Nanobody substitutions against an Alcanivorax DUF2591 protein

The target was a DUF2591 domain-containing protein from Alcanivorax, possibly a single domain of it: MTKRIAIAELEGVALDWAVAEAEGLERIESQPPLIRHWLDQYGTPMSGTWCPTEDWSQCGPLMDEHLYRIDKPVNGDKCWAQTHDMKTIQGGPNRLIAACRAIVAAQNPSGFVDVPDELVEGE

The starting binder was a nanobody (VHH): QVQLVESGGGLVQSGDSLRLSCTASGRISDFEFVGWYRQAPGKRRELVADIFRDGSINYADSVKGRFTISRDNTKDTVYLQMNSLKPEDTAVYYCNAWDDETDEQYWGKGTQVTVSS

The predicted pose of the binder on its target:
């Protein structure tokens, strides 16, 4: 089952998941389900946990690939990110979250994603 | 529903100045940023300058020291003063704004700037 969530409100594990989906990563099939561990594009388990919303080393390459700019106004406490095609802008409380939201929004023009219930209610 | 209307473009010679205006049909202070992009034939659209609600300003490296962006909230207008124009500045200049509360991005139709050598 899934829950429809506005991309502007995605955070945490749900946002990490949405980025993995946008990047075409595959979940590892297991019982209990793994939430932060994924297969790469070759079907090999990725080392470590997937958390681009918290890990600059994971998010930095995504920023380079997808984003034209990321900025934070001098007197503001929010960040925003804009995609290369100039069509998508998203905000967030920090650069990692703004970037991740923009990447997801670029592939979801409705502004929403359907998130598995275990990622939302297991918070 | 907000419209952005650019004006002030034209044909000028290298070294000349132009001033572009962008007038919003709504309150320009409602946008998190308002600014200018440009697109030359065969090239990707690029940021020229923008100004945030809090007054902070960004410039593209290629225009720093030559272009100045300013805002007049009482006229709902943003200006781009373009000095020391070069043929490389030839492009269609677009006004752009983003309303962070509604998550809506607006673009004007653009104004042509042509700088002859």
């Amino acid at each position: 089952m899934t829950k429809r969530i506005a991309i502007a409100e995605l955070e945490g594990v749900a946002l990490d998941w949405a980025v993995a989906e946008a990047e075409g990563l595959e979940r590892i099939e297991s019982q209990p389900p793994l939430i932060r561990h994924w297969l790469d594009q070759y079907g090999t388990p990725m080392s470590g946990t997937w958390c681009p919303t918290e890990d600059w080393s994971q998010c930095g390459p995504l920023m380079d690939e997808h984003l034209y700019r990321i900025d934070k106004p001098v007197n503001g406490d929010k960040c925003w990110a804009q995609t290369h095609d100039m069509k998508t802008i998203q905000g967030g409380p920090n650069r990692l979250i703004a970037a991740c939201r923009a990447i997801v929004a670029a592939q979801n023009p409705s502004g929403f994603v359907d998130v598995p219930d275990e990622l939302v209610e297991g918070e | 529903q907000v419209q952005l209307v650019e004006s002030g473009g034209g044909l000028v010679q290298s070294g000349d100045s132009l001033r572009l205006s962008c007038t919003a049909s709504g309150r320009i202070s409602d946008f998190e940023f308002v600014g200018w992009y440009r697109q030359a034939p065969g090239k990707r659209r690029e940021l020229v300058a923008d100004i945030f609600r809090d007054g902070s300003i960004n410039y593209a490296d290629s225009v720093k020291g030559r272009f100045t962006i300013s805002r007049d909230n009482t006229k709902d207008t943003v200006y781009l003063q373009m000095n020391s124009l070069k043929p490389e500045d030839t492009a269609v200049y677009y006004c752009n704004a983003w309303d962070d509360e509604t998550d809506e991005q607006y673009w004007g139709k653009g104004t042509q700037v042509t700088v002859s050598s």

The site lay mainly on the target's strands and adjoining loops. It offered nonpolar surface at Pro73, Trp80, Met86 and Ile89, with polar groups such as Arg69, Asp71, Gln82 and Gln90 around it. The starting nanobody met these with its three CDR loops and several framework residues. All structures and binding effects described here were computed, with none measured in a laboratory. Residues are numbered sequentially along each chain, without an antibody numbering scheme. Every substitution was in the binder, and each mutant was compared with the working design, the best one up to that point.

For the Trp98→Phe mutant, binding was expected to be much stronger than the starting design's. This CDR3 residue lay against the target's Trp80 and Ile89 both before and after. Binder Ser56 gained contact with target Pro73, while binder Phe52 left target Trp80 and binder Asp103 lost its hydrogen bond to target Gln90. The smaller ring may have fitted the nonpolar patch more easily, though the contacts alone did not explain so large a gain. This became the working design.

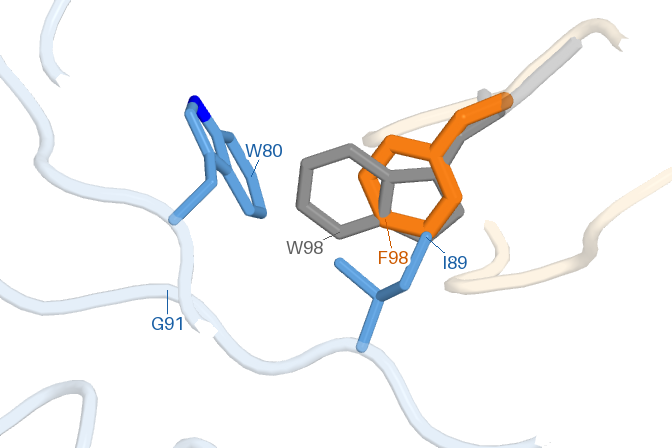
Trp98→Phe beside target Trp80, Ile89 and Gly91, with the old side chain gray, the new one orange and the target's residues blue. Here and below, any dashes link polar atoms that lie close in one sampled model; the description keeps to bonds found in a majority of the models.

Phe33→Glu + Asn58→Asp appeared to impair predicted binding severely. Phe33, in CDR1, had rested on the target's Ile89, and Asn58, in CDR2, had only grazed its Arg69 and Asp71. The mutant could not be placed reliably on the target. A carboxylate beside isoleucine, or another near aspartate, could each have been costly. The pair was dropped.

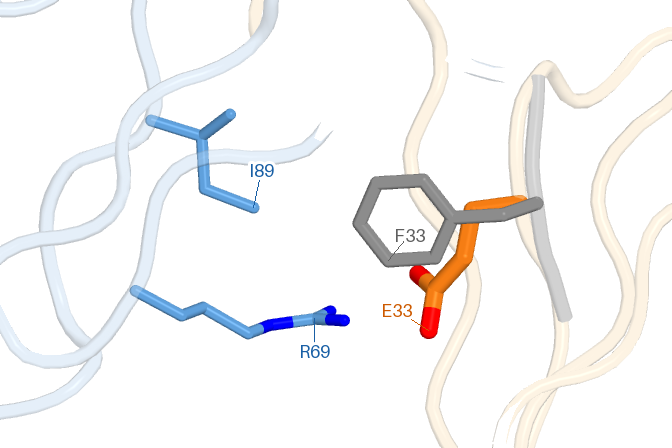
Phe33→Glu with target Arg69 and Ile89.

With Ser56→Asn, the model suggested the binder might well hold the target far less avidly. The CDR2 serine had sat against target Pro73 and hydrogen-bonded to the backbone of target Val74. Asparagine scarcely reached either, and binder Asp54 lost its own bond to that backbone. The short hydroxyl side chain seemed to suit this close approach, and serine was retained.

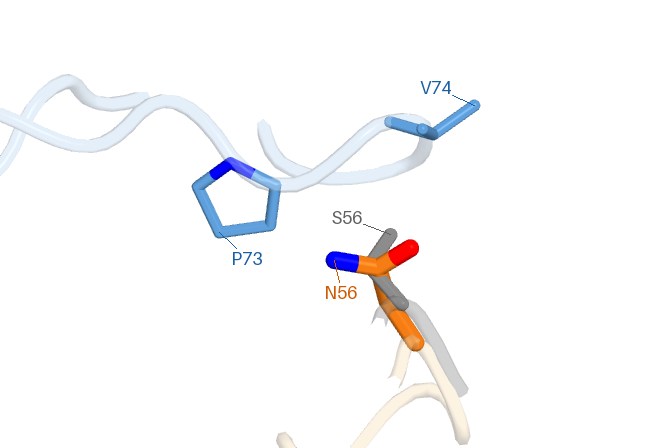
Ser56→Asn with target Pro73 and Val74.

Phe33→Gly + Ser56→Trp + Asp103→Val + Gln105→Thr produced much weaker predicted binding, with no dependable binding geometry. Glycine removed the ring that had covered target Ile89, and tryptophan put bulk where serine had met the target's loop. In CDR3, Gln105 had bonded to the backbone of target Met86 and touched Ile89, whereas Asp103 had been only marginally engaged. The loss could not be assigned to one substitution, and none was kept.

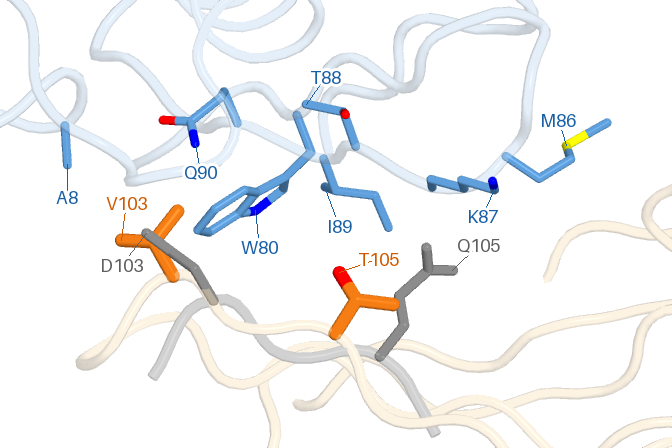
Asp103→Val and Gln105→Thr with target Ala8, Trp80 and the stretch from Met86 to Gln90.

The modelled interface after Asp50→Lys + Ser56→Met + Asn58→Lys + Asp100→Val was plausibly far less stable, and no convincing arrangement emerged. Asp50, in CDR2, had formed a salt bridge with target Arg69, so lysines at 50 and 58 probably brought repulsion to that area. The mutant also gave up the Ser56 hydroxyl and changed Asp100, which had lain on target Trp80. It was set aside.

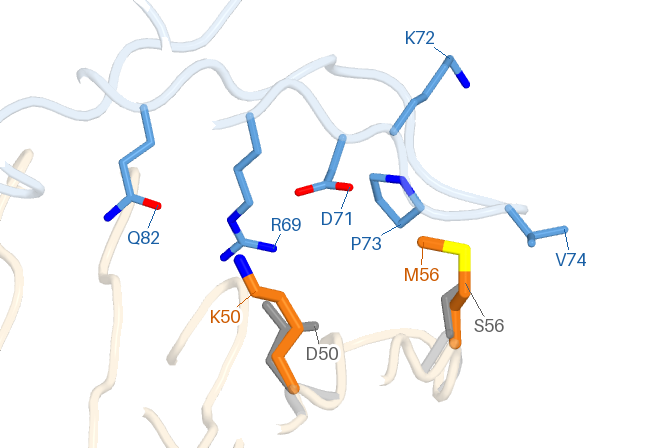
Ser56→Met and Asp50→Lys laid onto the earlier design's pose, with target Arg69, Asp71 to Val74, and Gln82.

Glu32→Val + Ser56→Tyr + Phe98→Tyr + Gln105→Ile was predicted to leave the binder much looser than the working design. All four new side chains touched the target, but hydrogen bonds disappeared from binder position 32 to target Trp80, from 56 and 54 to the target Val74 backbone, and from 105 to the target Met86 backbone. Tyr98 kept the partners that phenylalanine had. New contacts from binder Phe52 and Asn58 apparently did not make up for the polar losses, and the mutant was discarded.

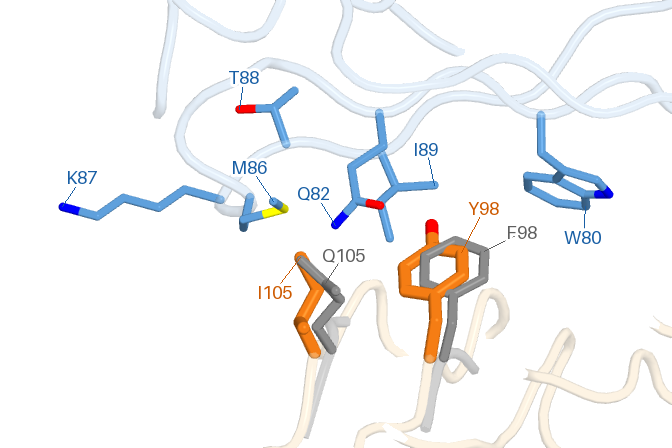
Gln105→Ile and Phe98→Tyr with target Trp80, Gln82 and Met86 to Ile89.

For Asp54→Gly + Asp100→Phe + Thr102→Leu + Gln105→Pro, binding was expected to be far weaker, and the complex was too uncertain to read. Asp54 had bonded to the backbone of target Val74 and Asn75, and glycine had no side chain to offer there. Proline could have distorted CDR3 as well as removing the Gln105 amide. Asp100 had touched target Trp80, while Thr102 had no regular partner. The working design stayed unchanged.

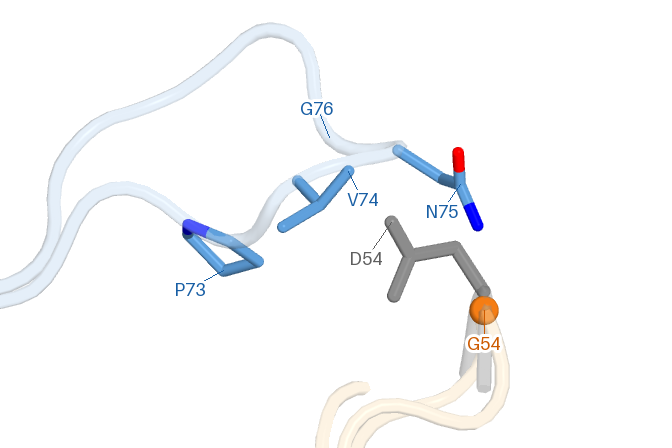
Asp54→Gly with the target loop from Pro73 to Gly76.

Asp50→Gln + Asp103→Asn appeared to enhance predicted binding. Gln50 exchanged the salt bridge to target Arg69 for a hydrogen bond, and Asn103 bonded to target Gln90, which the aspartate had hardly engaged. Binder Arg44 and Asn58 gained bonds to the target's His84 backbone and Asp71, respectively, while binder Tyr37 lost one to Arg69. An amide can both donate and accept hydrogen bonds, which may have helped at 103, but this pair did not separate the two effects. Both were carried forward.

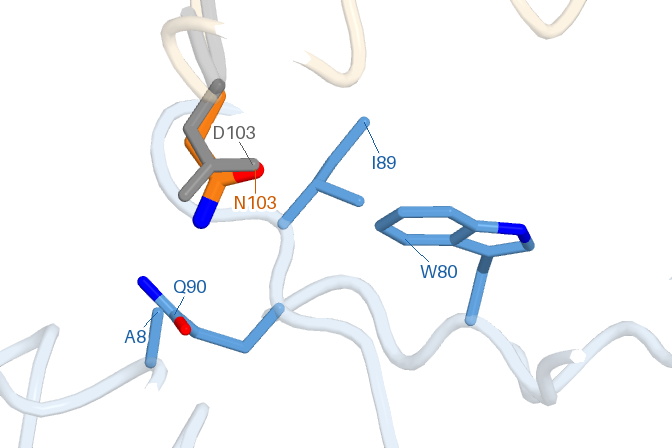
Asp103→Asn with target Ala8, Trp80, Ile89 and Gln90.

With Val34→Ile + Asp100→Leu + Glu101→Asp + Gln105→Asn, the binder was predicted to hold the target more avidly, and its pose shifted. Leu100 spread across target Pro73, Lys78 and Trp80, a largely nonpolar surface that plausibly suited it better than aspartate. Position 101, previously free, made a backbone hydrogen bond with target Lys78. Asn105 bonded to the target Lys87 backbone in place of Gln82 and the Met86 backbone, and Ile34 stayed outside the interface. Binder Glu32 moved from target Trp80 to Pro73, Phe33 gained Trp80, and Arg45 came near the like-charged target Lys87. All four entered the working design, with the credit undivided.

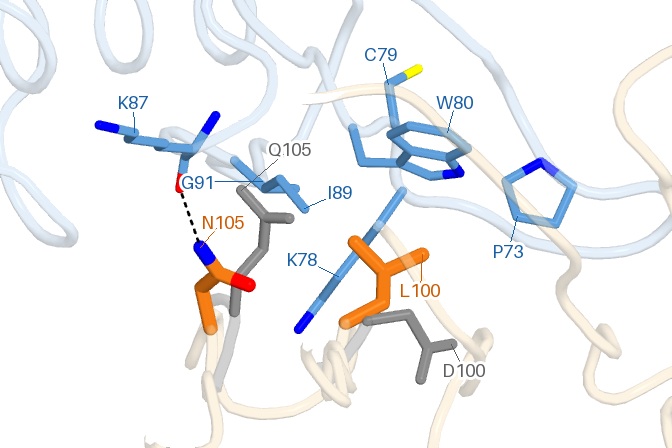
Gln105→Asn and Asp100→Leu, with the old binder laid onto the new pose, near target Pro73, Lys78, Trp80, Lys87 and Ile89.

Phe33→Leu + Phe52→Tyr gave weaker binding in the model. Leu33 still covered target Trp80 and Ile89. Tyr52 pressed on target Arg69 and Trp80, which phenylalanine had only brushed, and bonded to Gln82. Meanwhile binder Tyr37 lost its bond to target Gln82 and found other partners. The new hydroxyl may simply have displaced an existing interaction, or leucine may have filled the patch less well. Neither was kept.

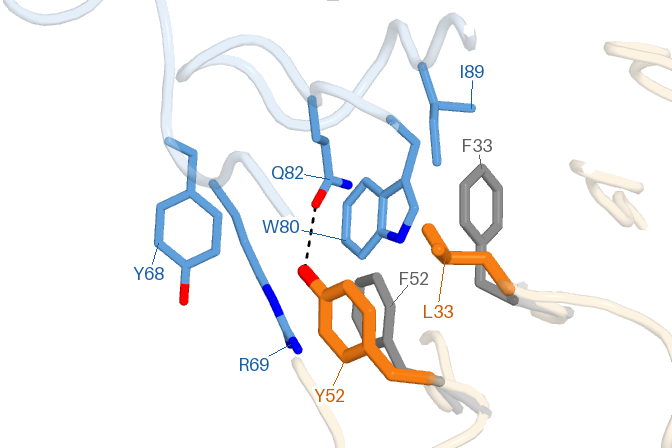
Phe52→Tyr and Phe33→Leu, with the old binder laid onto the new pose, near target Tyr68, Arg69, Trp80, Gln82 and Ile89.

The predicted interface after Gln50→Asp + Thr102→Leu was plausibly more stable. Gln50 had by then drifted to the edge of contact with target Arg69, and aspartate restored the salt bridge. Binder Tyr37 also bonded to that arginine and Phe52 settled on target Trp80, although Arg44 lost its bond to the target His84 backbone. Position 102 had no lasting contact in either form, so the charge pair was the likelier explanation, though it was not tested alone. Both were adopted.

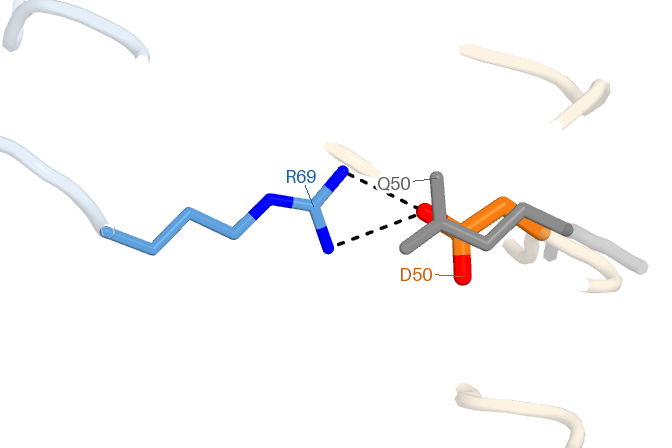
Gln50→Asp with target Arg69.

Glu32→Gln + Asp101→Glu + Asn103→Asp + Asn105→Gln was modelled as likely much looser than the working design. Asn103 had bonded to target Gln90 and the backbones of Ala8 and Gly91, and aspartate kept only the Gly91 bond. Glu101 barely reached target Lys78, though binder Leu100 picked up a backbone bond there. Gln32 and Gln105 kept their predecessors' contacts, but binder Phe98 left target Gln90 and Trp107 lost its bond to the target Lys87 backbone. Conservative changes together seemed to have loosened CDR3, and they were dropped.

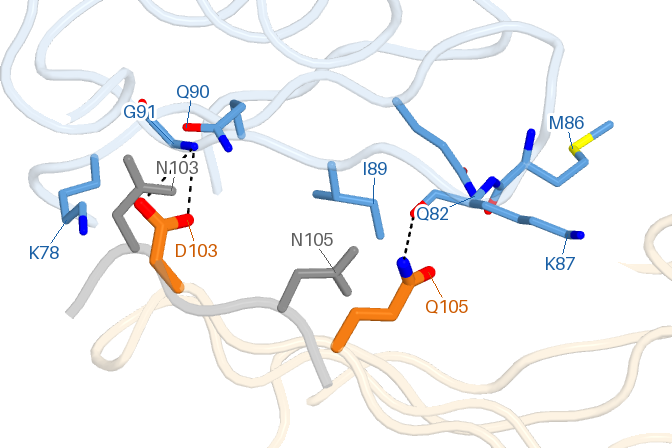
Asn103→Asp and Asn105→Gln with target Lys78, Gln82, Met86, Lys87 and Ile89 to Gly91.

For Phe52→Leu + Asn96→Asp, we expected much weaker binding from the prediction. Leucine lost the ring contact with target Trp80 and only skimmed Asp71. Position 96 stayed on the fringe of target Ile89 but now carried a charge beside that nonpolar residue. Binder Asn105 and Trp107 both lost their bonds to the target Lys87 backbone. Either substitution could have been responsible, and both were left out.

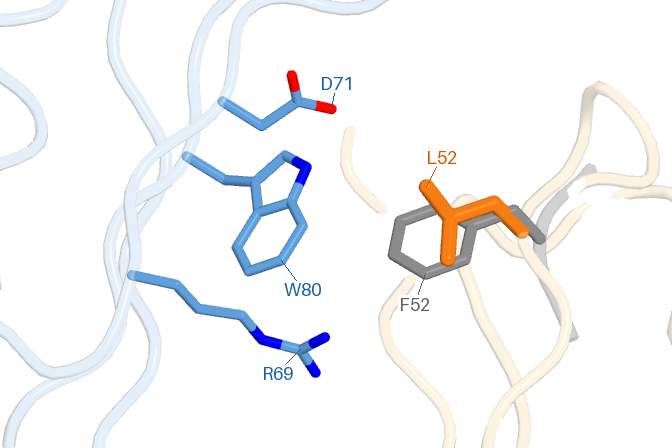
Phe52→Leu with target Arg69, Asp71 and Trp80.

Phe52→Met + Asn105→Leu appeared to impair modelled binding greatly. Methionine made little contact with target Trp80. Leu105 still lay on target Ile89, but its side chain could not hydrogen-bond to the Lys87 backbone. Binder Trp107 lost that backbone too, and binder Phe98 and Asn103 lost target Gln90 and the Ala8 bond, respectively. Nonpolar bulk apparently could not stand in for the ring and the amide together, so the working design stood.

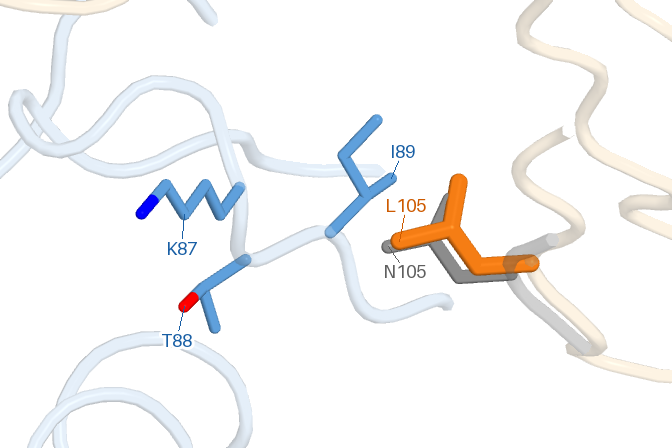
Asn105→Leu with target Lys87, Thr88 and Ile89.

With Asn103→Asp alone, the binder was predicted to bind less avidly. Aspartate stayed against target Gly91 and bonded to its backbone, but lost Ala8 and Gln90. Since the two side chains are almost the same size, the loss pointed to the missing amide donor or the added charge. Asparagine was retained.

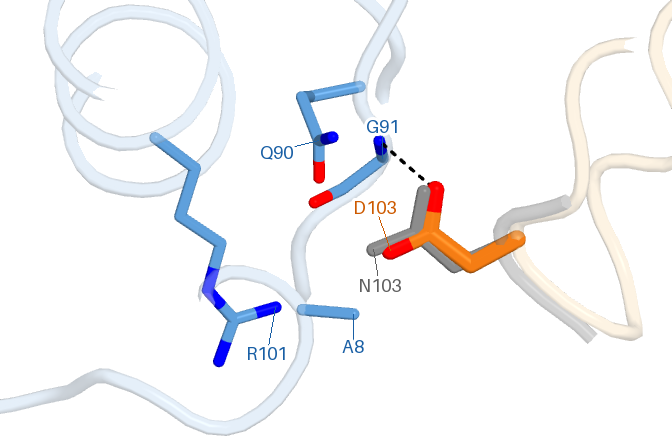
Asn103→Asp with target Ala8, Gln90, Gly91 and Arg101.

Phe33→Glu + Phe98→Ser produced far weaker computed binding. Glu33 kept target Trp80 but lost Ile89. Ser98 still touched both and hydrogen-bonded to Trp80, but no longer reached target Gln90. Framework contacts also rearranged. Replacing two rings with polar groups probably left the nonpolar patch poorly covered, and the mutant was not taken further.

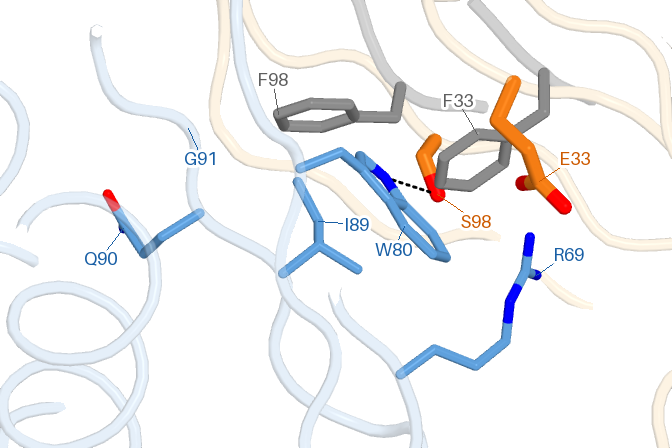
Phe98→Ser and Phe33→Glu with target Arg69, Trp80 and Ile89 to Gly91.

After Glu32→Pro + Phe98→Leu + Leu100→Tyr + Asn103→Gln, the modelled interface was plausibly much less stable, with no trustworthy placement of the binder. All four original residues had touched the target, Glu32 at Pro73, Phe98 and Leu100 around Trp80, and Asn103 around Gln90. Changing their shapes together may have spoiled the fit, but no single cause could be identified. None was kept.

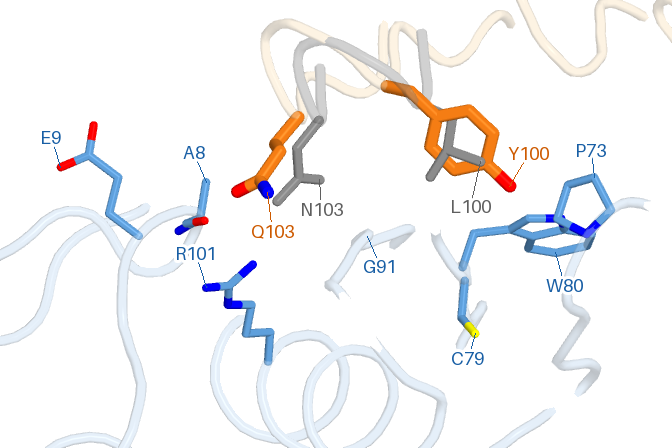
Leu100→Tyr and Asn103→Gln laid onto the earlier design's pose, with target Ala8, Pro73, Trp80, Gly91 and Arg101 among the residues drawn.

The best design overall was the one reached with Gln50→Asp + Thr102→Leu. It differed from the start by Val34→Ile + Trp98→Phe + Asp100→Leu + Glu101→Asp + Thr102→Leu + Asp103→Asn + Gln105→Asn. It was predicted to bind much more strongly than the starting nanobody, through a confidently modelled interface.

Its sequence was: QVQLVESGGGLVQSGDSLRLSCTASGRISDFEFIGWYRQAPGKRRELVADIFRDGSINYADSVKGRFTISRDNTKDTVYLQMNSLKPEDTAVYYCNAFDLDLNENYWGKGTQVTVSS

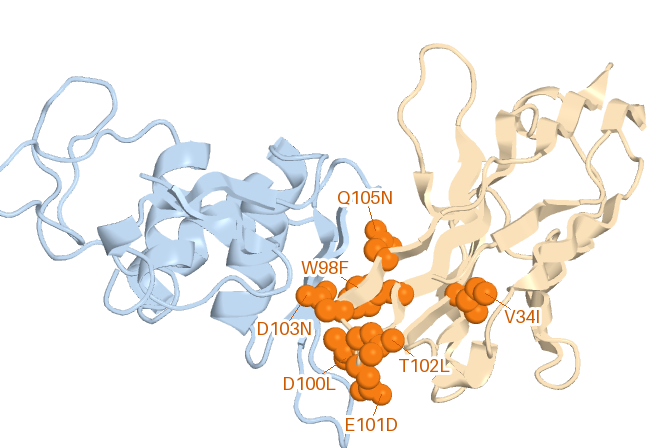
The whole final complex, with the target pale blue, the binder pale orange and the side chains that differ from the start as orange spheres.

The predictions favored nonpolar cover for the target's Trp80 and Ile89, supplied by binder Phe33, Phe52 and Phe98, with Leu100 extending it toward target Pro73 and Lys78. At binder position 98, phenylalanine did better than tryptophan in a direct comparison. Around this core they favored short polar side chains on the binder: Asp50 opposite target Arg69, Asn103 at target Ala8, Gln90 and Gly91, and Asn105 at the target Lys87 backbone. The binder's Asp101, through a backbone bond, and its framework Tyr37 and Trp107 added further hydrogen bonds.

The clearest things to avoid, each tested alone, were aspartate at binder position 103 in the final pose and asparagine in place of Ser56 in the earlier one. Combined mutants also argued, less specifically, against replacing the three phenylalanines, putting positive charge opposite target Arg69, or losing the amide at binder position 105.